Editing a nanobody against a decarboxylase

The starting design is a nanobody (VHH) that sits against a helical surface of 2-oxo-4-hydroxy-4-carboxy-5-ureidoimidazoline decarboxylase from Verrucomicrobiota. All structures here are computer models, and every effect on binding is predicted from them rather than measured.

Target sequence: MISLSELNNLNTSAYVDALESLYEYSPWVVERSAASRPFTSIKSMQATLEGVIYAASDEEQLNLLVSHPDLAAKIEEISKLTDFSQSEQSRAGFASLPQDTLVAFRATLGAYREKFSHPFILCVSEHSAQEAIPILEARLQSSPKSERMACLAQVGRIGWHRLIQLVKS

Starting nanobody: QVQLVETGGGLVQAGGSLRLSCATSGFTFRAPLMGWYRQAPGKERELVASILLLGSTKYADSVKGRFTISRDNAKNTISLEMNSLKPDDTAVYYCNIEDLAKGGETNWGQGTQVTVSS

Numbering runs sequentially along each chain, with no antibody scheme. The binder's CDR2 loop makes most of the contact: its Leu54 lies in a largely hydrophobic patch, and its residues 53 to 56 form hydrogen bonds with target Glu137. In CDR1, Arg30 makes a salt bridge with target Glu114. In CDR3, Leu100 and Ala101 rest on target Leu140 and Ala111, respectively. Each step edits the template, meaning the best design so far.

Step 1. Binder Lys102, in CDR3, only grazes target Glu114. What does K102R do?

Prediction: Affinity is expected to stay about the same, so the edit is not kept. Arginine forms a salt bridge with Glu114, but the cost of drawing both charges away from water may cancel the gain.

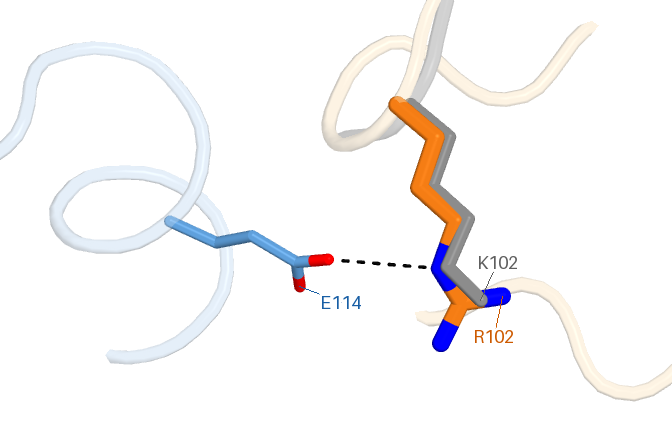
K102R beside target Glu114, with the old side chain gray, the new one orange and target residues blue. Dashes in these pictures mark polar contacts in a single prediction; the text goes by what most predictions agree on, which may be fewer bonds.

Step 2. Binder Leu54 touches target Ala104, Phe105, Thr108, Ile133 and Glu137, while binder Ser56 hydrogen-bonds to that glutamate. How do L54I and S56T fare together?

Prediction: Computed affinity is far lower, and the template stands. The variant has no reliable pose. Both new side chains branch next to the backbone and might crowd the loop, though this step cannot separate their effects.

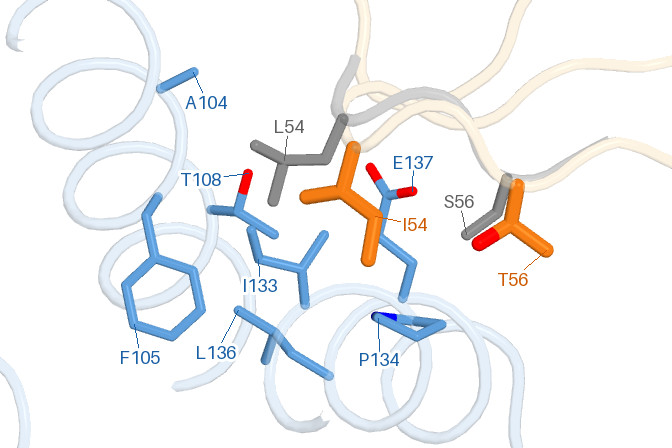
L54I and S56T laid onto the template's pose, near target Phe105, Ile133 and Glu137.

Step 3. Binder Ala101 rests against target Ala111. What follows from A101Q?

Prediction: The edit is expected to hurt and is dropped. The binder can no longer be placed with confidence, perhaps because a long polar side chain fits poorly where a methyl group sat.

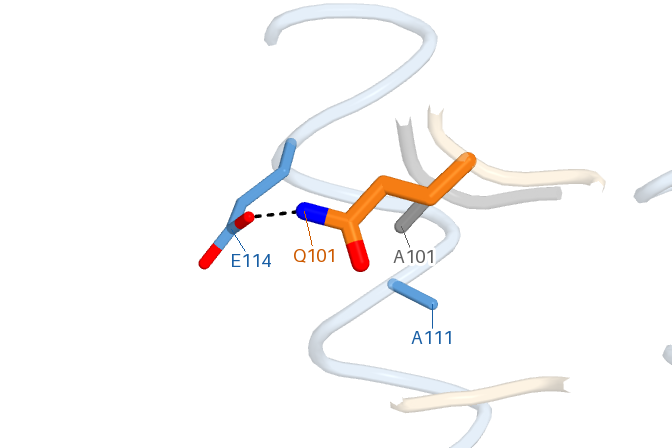
A101Q with target Ala111 and Glu114.

Step 4. Binder Leu54 occupies the patch around target Phe105, and binder Ala101 meets target Ala111. What if L54S and A101N are combined?

Prediction: The pair lowers predicted affinity, so neither is kept. No dependable pose emerges. Two nonpolar contact residues become polar, and either change could be responsible.

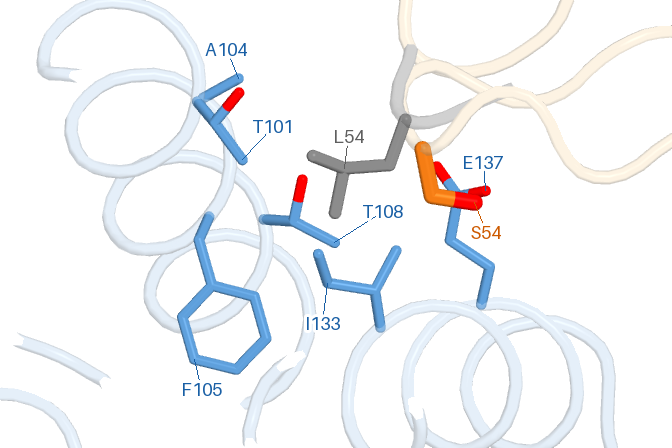
L54S laid onto the template's pose, among target Ala104, Phe105, Thr108 and Ile133.

Step 5. Binder Leu52 lies against target Glu137 and Gln141, and binder Leu100 against target Leu140. What comes of L52M with L100F?

Prediction: Modelled affinity is higher, and both edits enter the template. Met52 adds target Leu140 to its contacts, and Phe100 adds target Gln141. Elsewhere, binder Ala31 meets target Thr108, while binder Ala101 leaves target Ala111. A flexible methionine and a broad ring may cover this helix more fully, but the credit cannot be divided here.

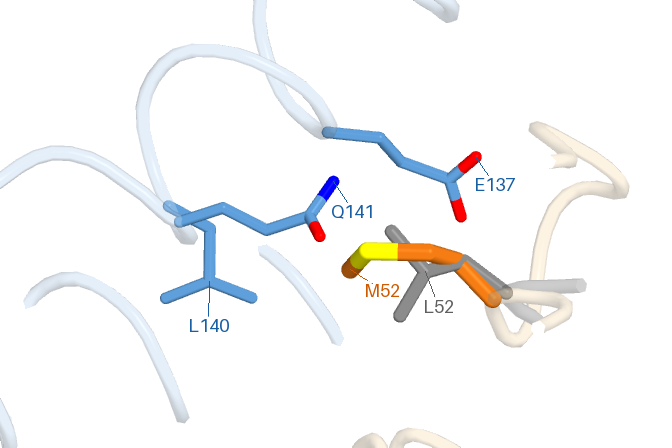
L52M with target Glu137, Leu140 and Gln141.

Step 6. Binder Leu54 now touches target Ala104, Phe105, Ile133 and Glu137. How does L54M fare?

Prediction: This edit is expected to help and is carried forward. Met54 keeps those contacts and the backbone hydrogen bond to Glu137, and also reaches target Thr108. Its unbranched chain probably follows the patch more closely. Binder Pro32 gains contact with target Ala111, while binder Arg30, Ala31 and Phe100 lose target Gly110, Thr108 and Gln141, respectively.

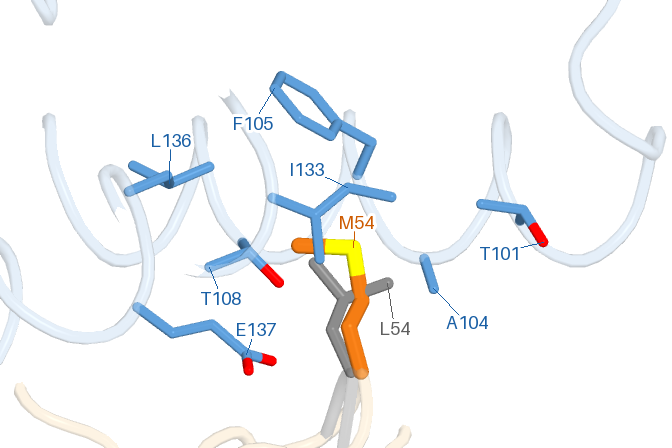
L54M among target Ala104, Phe105, Thr108, Ile133 and Glu137.

Step 7. Binder Pro32, in CDR1, touches target Ala111. What is the effect of P32F?

Prediction: Computed affinity is higher, and Phe32 joins the template. Its ring spans target Ala107, Thr108 and Ala111, and binder Phe100 regains target Gln141. The three small side chains likely leave a shallow surface that an aromatic ring can cover.

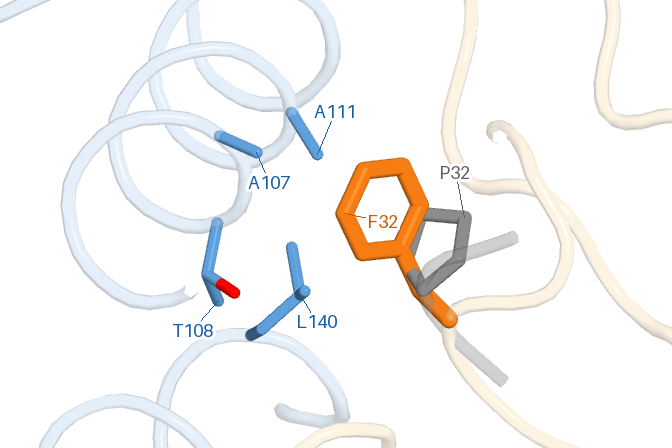
P32F with target Ala107, Thr108, Ala111 and Leu140.

Step 8. Binder Met52 currently contacts target Glu137 and Gln141. What happens with M52L?

Prediction: Restoring leucine is expected to hurt greatly, so methionine stays. Leucine touches the same two residues, but binder Phe32 loses target Ala107 and Thr108. The branched side chain may shift how the binder sits, with consequences for a neighbouring loop.

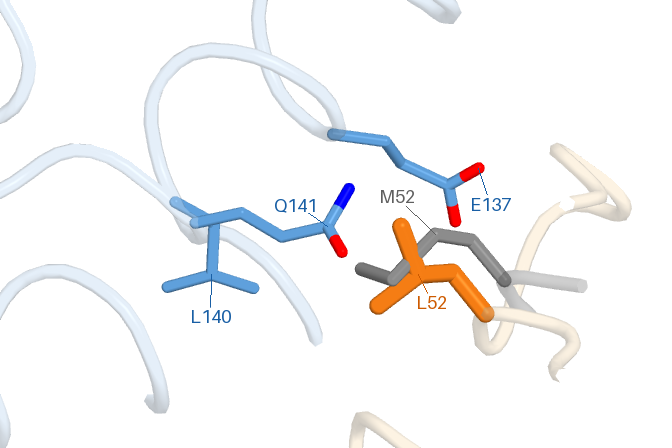
M52L with target Glu137, Leu140 and Gln141.

Step 9. Binder Gly55 makes only glancing contact with target Glu137 in this template. What does G55Q do?

Prediction: Modelled affinity is essentially unchanged, and glycine remains. Glutamine also just brushes Glu137, which suggests that its extra atoms add little to the interface.

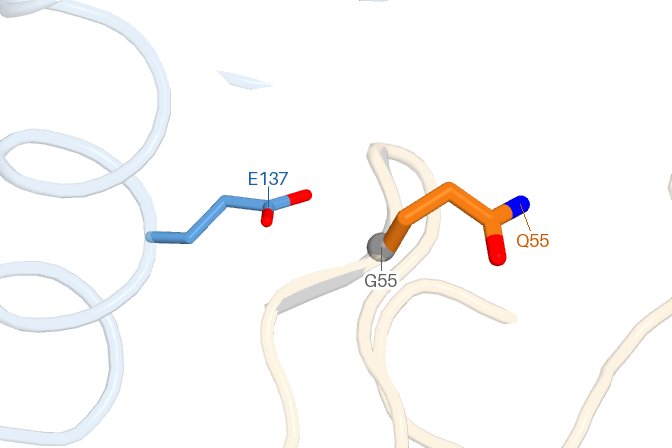
G55Q beside target Glu137.

Step 10. Binder Leu33, in CDR1, leans on target Gln141. How does L33I compare?

Prediction: Isoleucine gives lower predicted affinity and is not adopted. It still touches Gln141, so the contacts do not explain the loss.

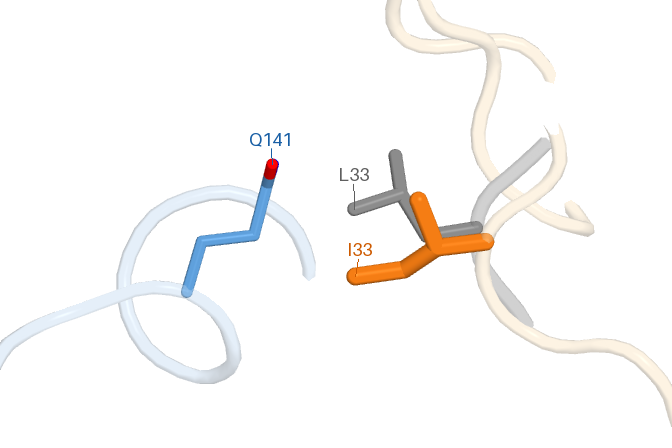
L33I beside target Gln141.

Step 11. Binder Met54 sits among target Ala104, Phe105, Thr108, Ile133 and Glu137. What follows from M54R?

Prediction: Expected affinity is far lower, and the template keeps Met54. The variant's placement is uncertain. Although a glutamate is nearby, burying a charge in this mostly nonpolar patch is probably costly.

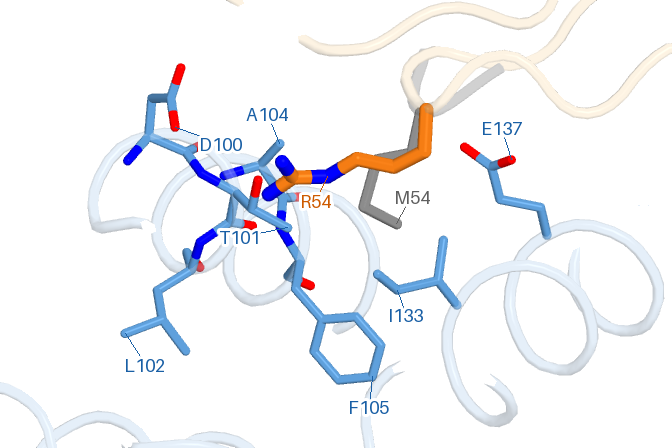
M54R laid onto the template's pose, near target Ala104, Phe105, Ile133 and Glu137.

Step 12. Binder Ser56 lies against target Glu137 and hydrogen-bonds to it through both backbone and side chain. What does S56T do alone?

Prediction: The edit is expected to be about neutral and is set aside. Threonine also has a hydroxyl and preserves all these interactions. This points to L54I as the likelier problem in step 2, although the template has since changed.

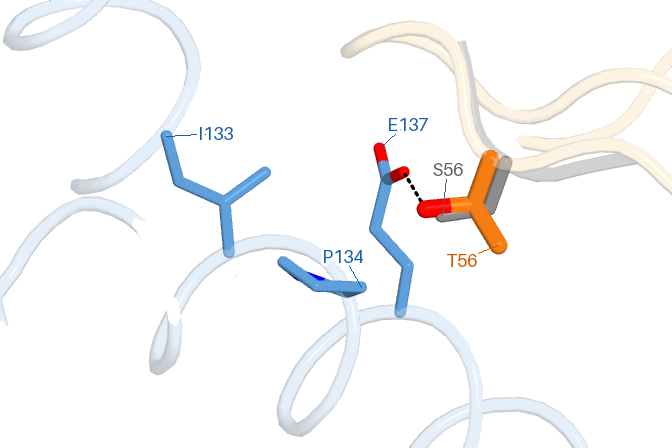
S56T with target Ile133, Pro134 and Glu137.

Step 13. Binder Met52 runs alongside target Glu137 and Gln141. What comes of M52K?

Prediction: With lysine, computed affinity is much lower, and the edit is discarded. There is no reliable pose to show a salt bridge with Glu137. Lysine is unbranched like methionine, so its charge is the likely difficulty.

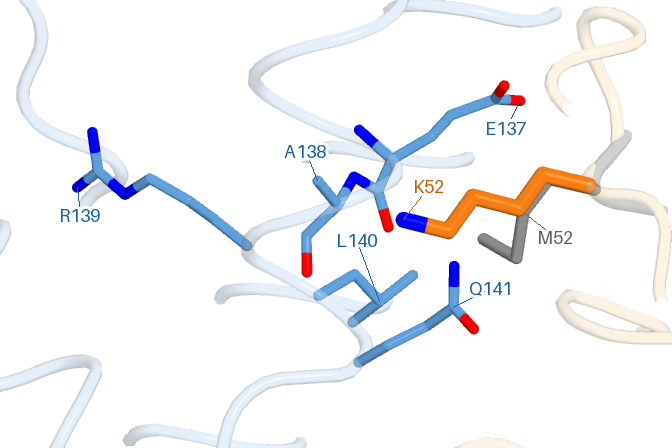
M52K laid onto the template's pose, near target Glu137, Leu140 and Gln141.

Step 14. Binder Leu53 touches target Ala104 and makes a backbone hydrogen bond to target Glu137. How does L53Y fare?

Prediction: Tyrosine is expected to hurt, so leucine stays. The Ala104 contact survives, but the hydrogen bond is lost. The bulkier ring may push the backbone out of position.

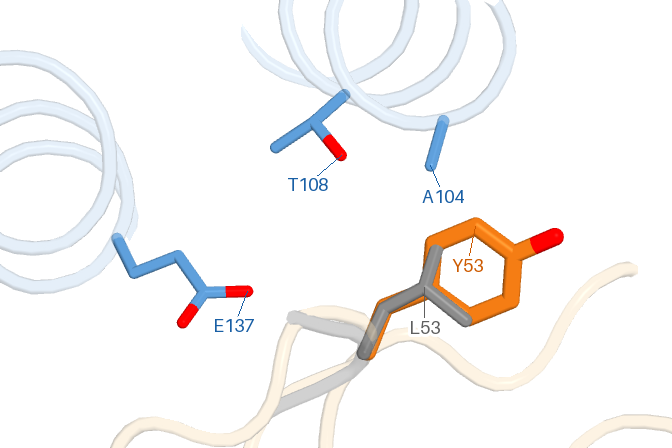
L53Y with target Ala104, Thr108 and Glu137.

Step 15. Binder Ser56 offers its hydroxyl and backbone to target Glu137. What happens with S56K?

Prediction: Modelled affinity is far lower, leaving the template as it is. No trustworthy pose is found. Lysine's charge complements glutamate, but its long chain probably cannot reproduce the close hydrogen bonding of serine or threonine.

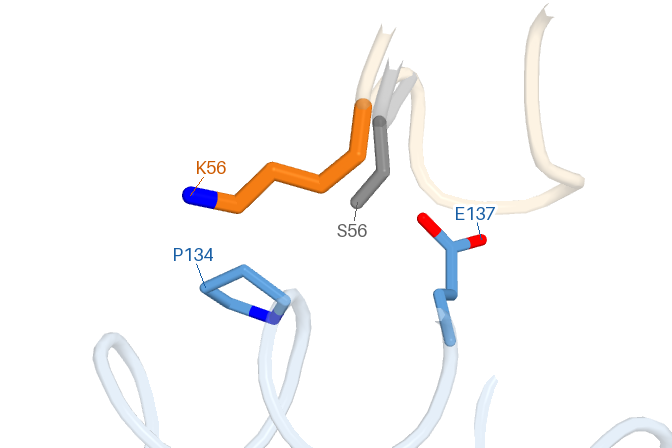
S56K laid onto the template's pose, near target Pro134 and Glu137.

Step 16. Binder Met52 touches target Glu137 and Gln141, and binder Lys58, also in CDR2, hydrogen-bonds to that glutamine. What do M52L and K58N do together?

Prediction: The pair is expected to hurt badly and is dropped, with no clear pose to inspect. Asparagine may be too short to reach Gln141, but M52L alone already causes a large predicted loss, so the effect of K58N is unknown.

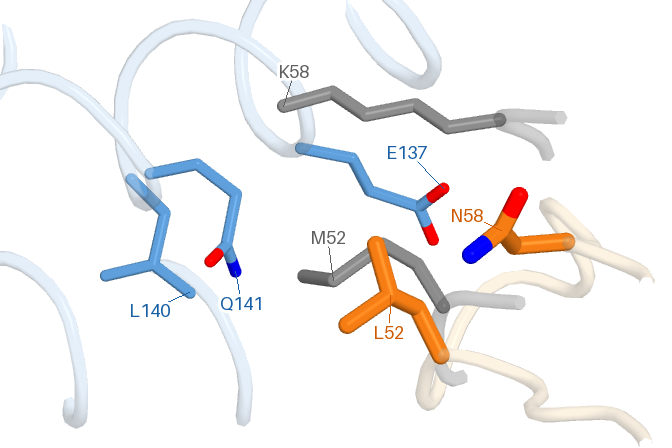
M52L and K58N with target Glu137, Leu140 and Gln141.

Step 17. Binder Met52 rests on target Glu137 and Gln141. What is the effect of M52A?

Prediction: Computed affinity is much lower, and methionine is retained. The variant cannot be positioned reliably. Alanine presumably leaves a gap against the helix.

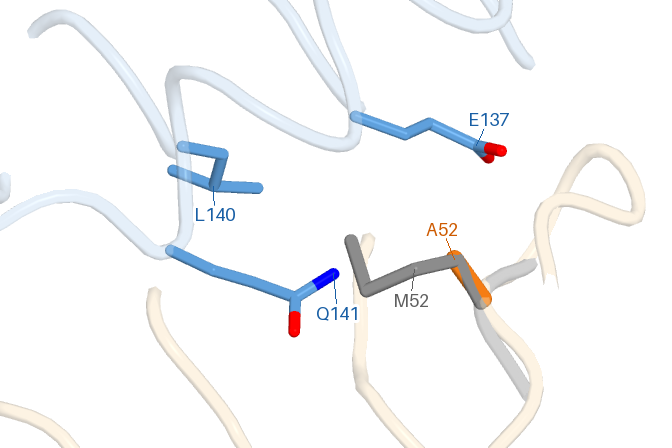
M52A with target Glu137, Leu140 and Gln141.

The best design overall is the template from step 7, carrying P32F, L52M, L54M and L100F. Its predicted affinity is far higher than that of the starting design, and its interface is modelled with moderate confidence.

Final nanobody: QVQLVETGGGLVQAGGSLRLSCATSGFTFRAFLMGWYRQAPGKERELVASIMLMGSTKYADSVKGRFTISRDNAKNTISLEMNSLKPDDTAVYYCNIEDFAKGGETNWGQGTQVTVSS

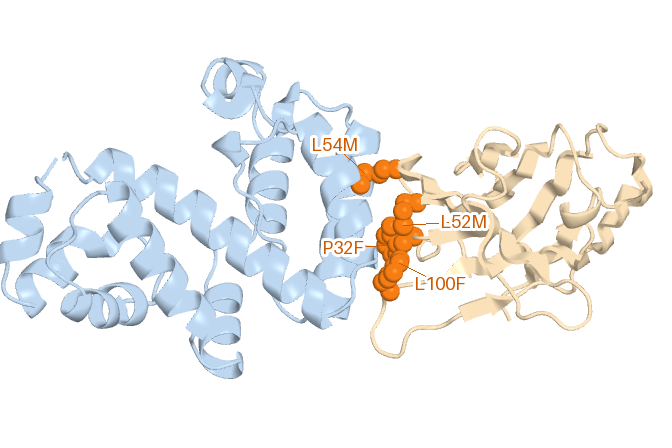
The whole final complex, with the target pale blue, the binder pale orange and side chains that differ from the start as orange spheres.

For this target, the predictions favor nonpolar packing around a set of hydrogen bonds to its Glu137. Methionine is the best residue tried at binder position 52, against target Glu137 and Gln141, and at binder position 54, in the patch around target Phe105 and Ile133. Binder position 32 benefits from an aromatic ring over target Ala107, Thr108 and Ala111. Binder Phe100 covers target Lys115, Leu140 and Gln141, though its contribution is never isolated. The models also favor keeping the binder's leucines at 33 and 53 and a small hydroxyl side chain at 56.

In the binder, the predictions argue against positive charges at 52, 54 and 56 despite the nearby target glutamate. They also disfavor leucine or alanine at 52, tyrosine at 53, and isoleucine at 33 and probably at 54. Glutamine at binder position 101 is expected to hurt in the starting design, while glutamine at 55 and an added salt bridge from 102 bring no predicted gain.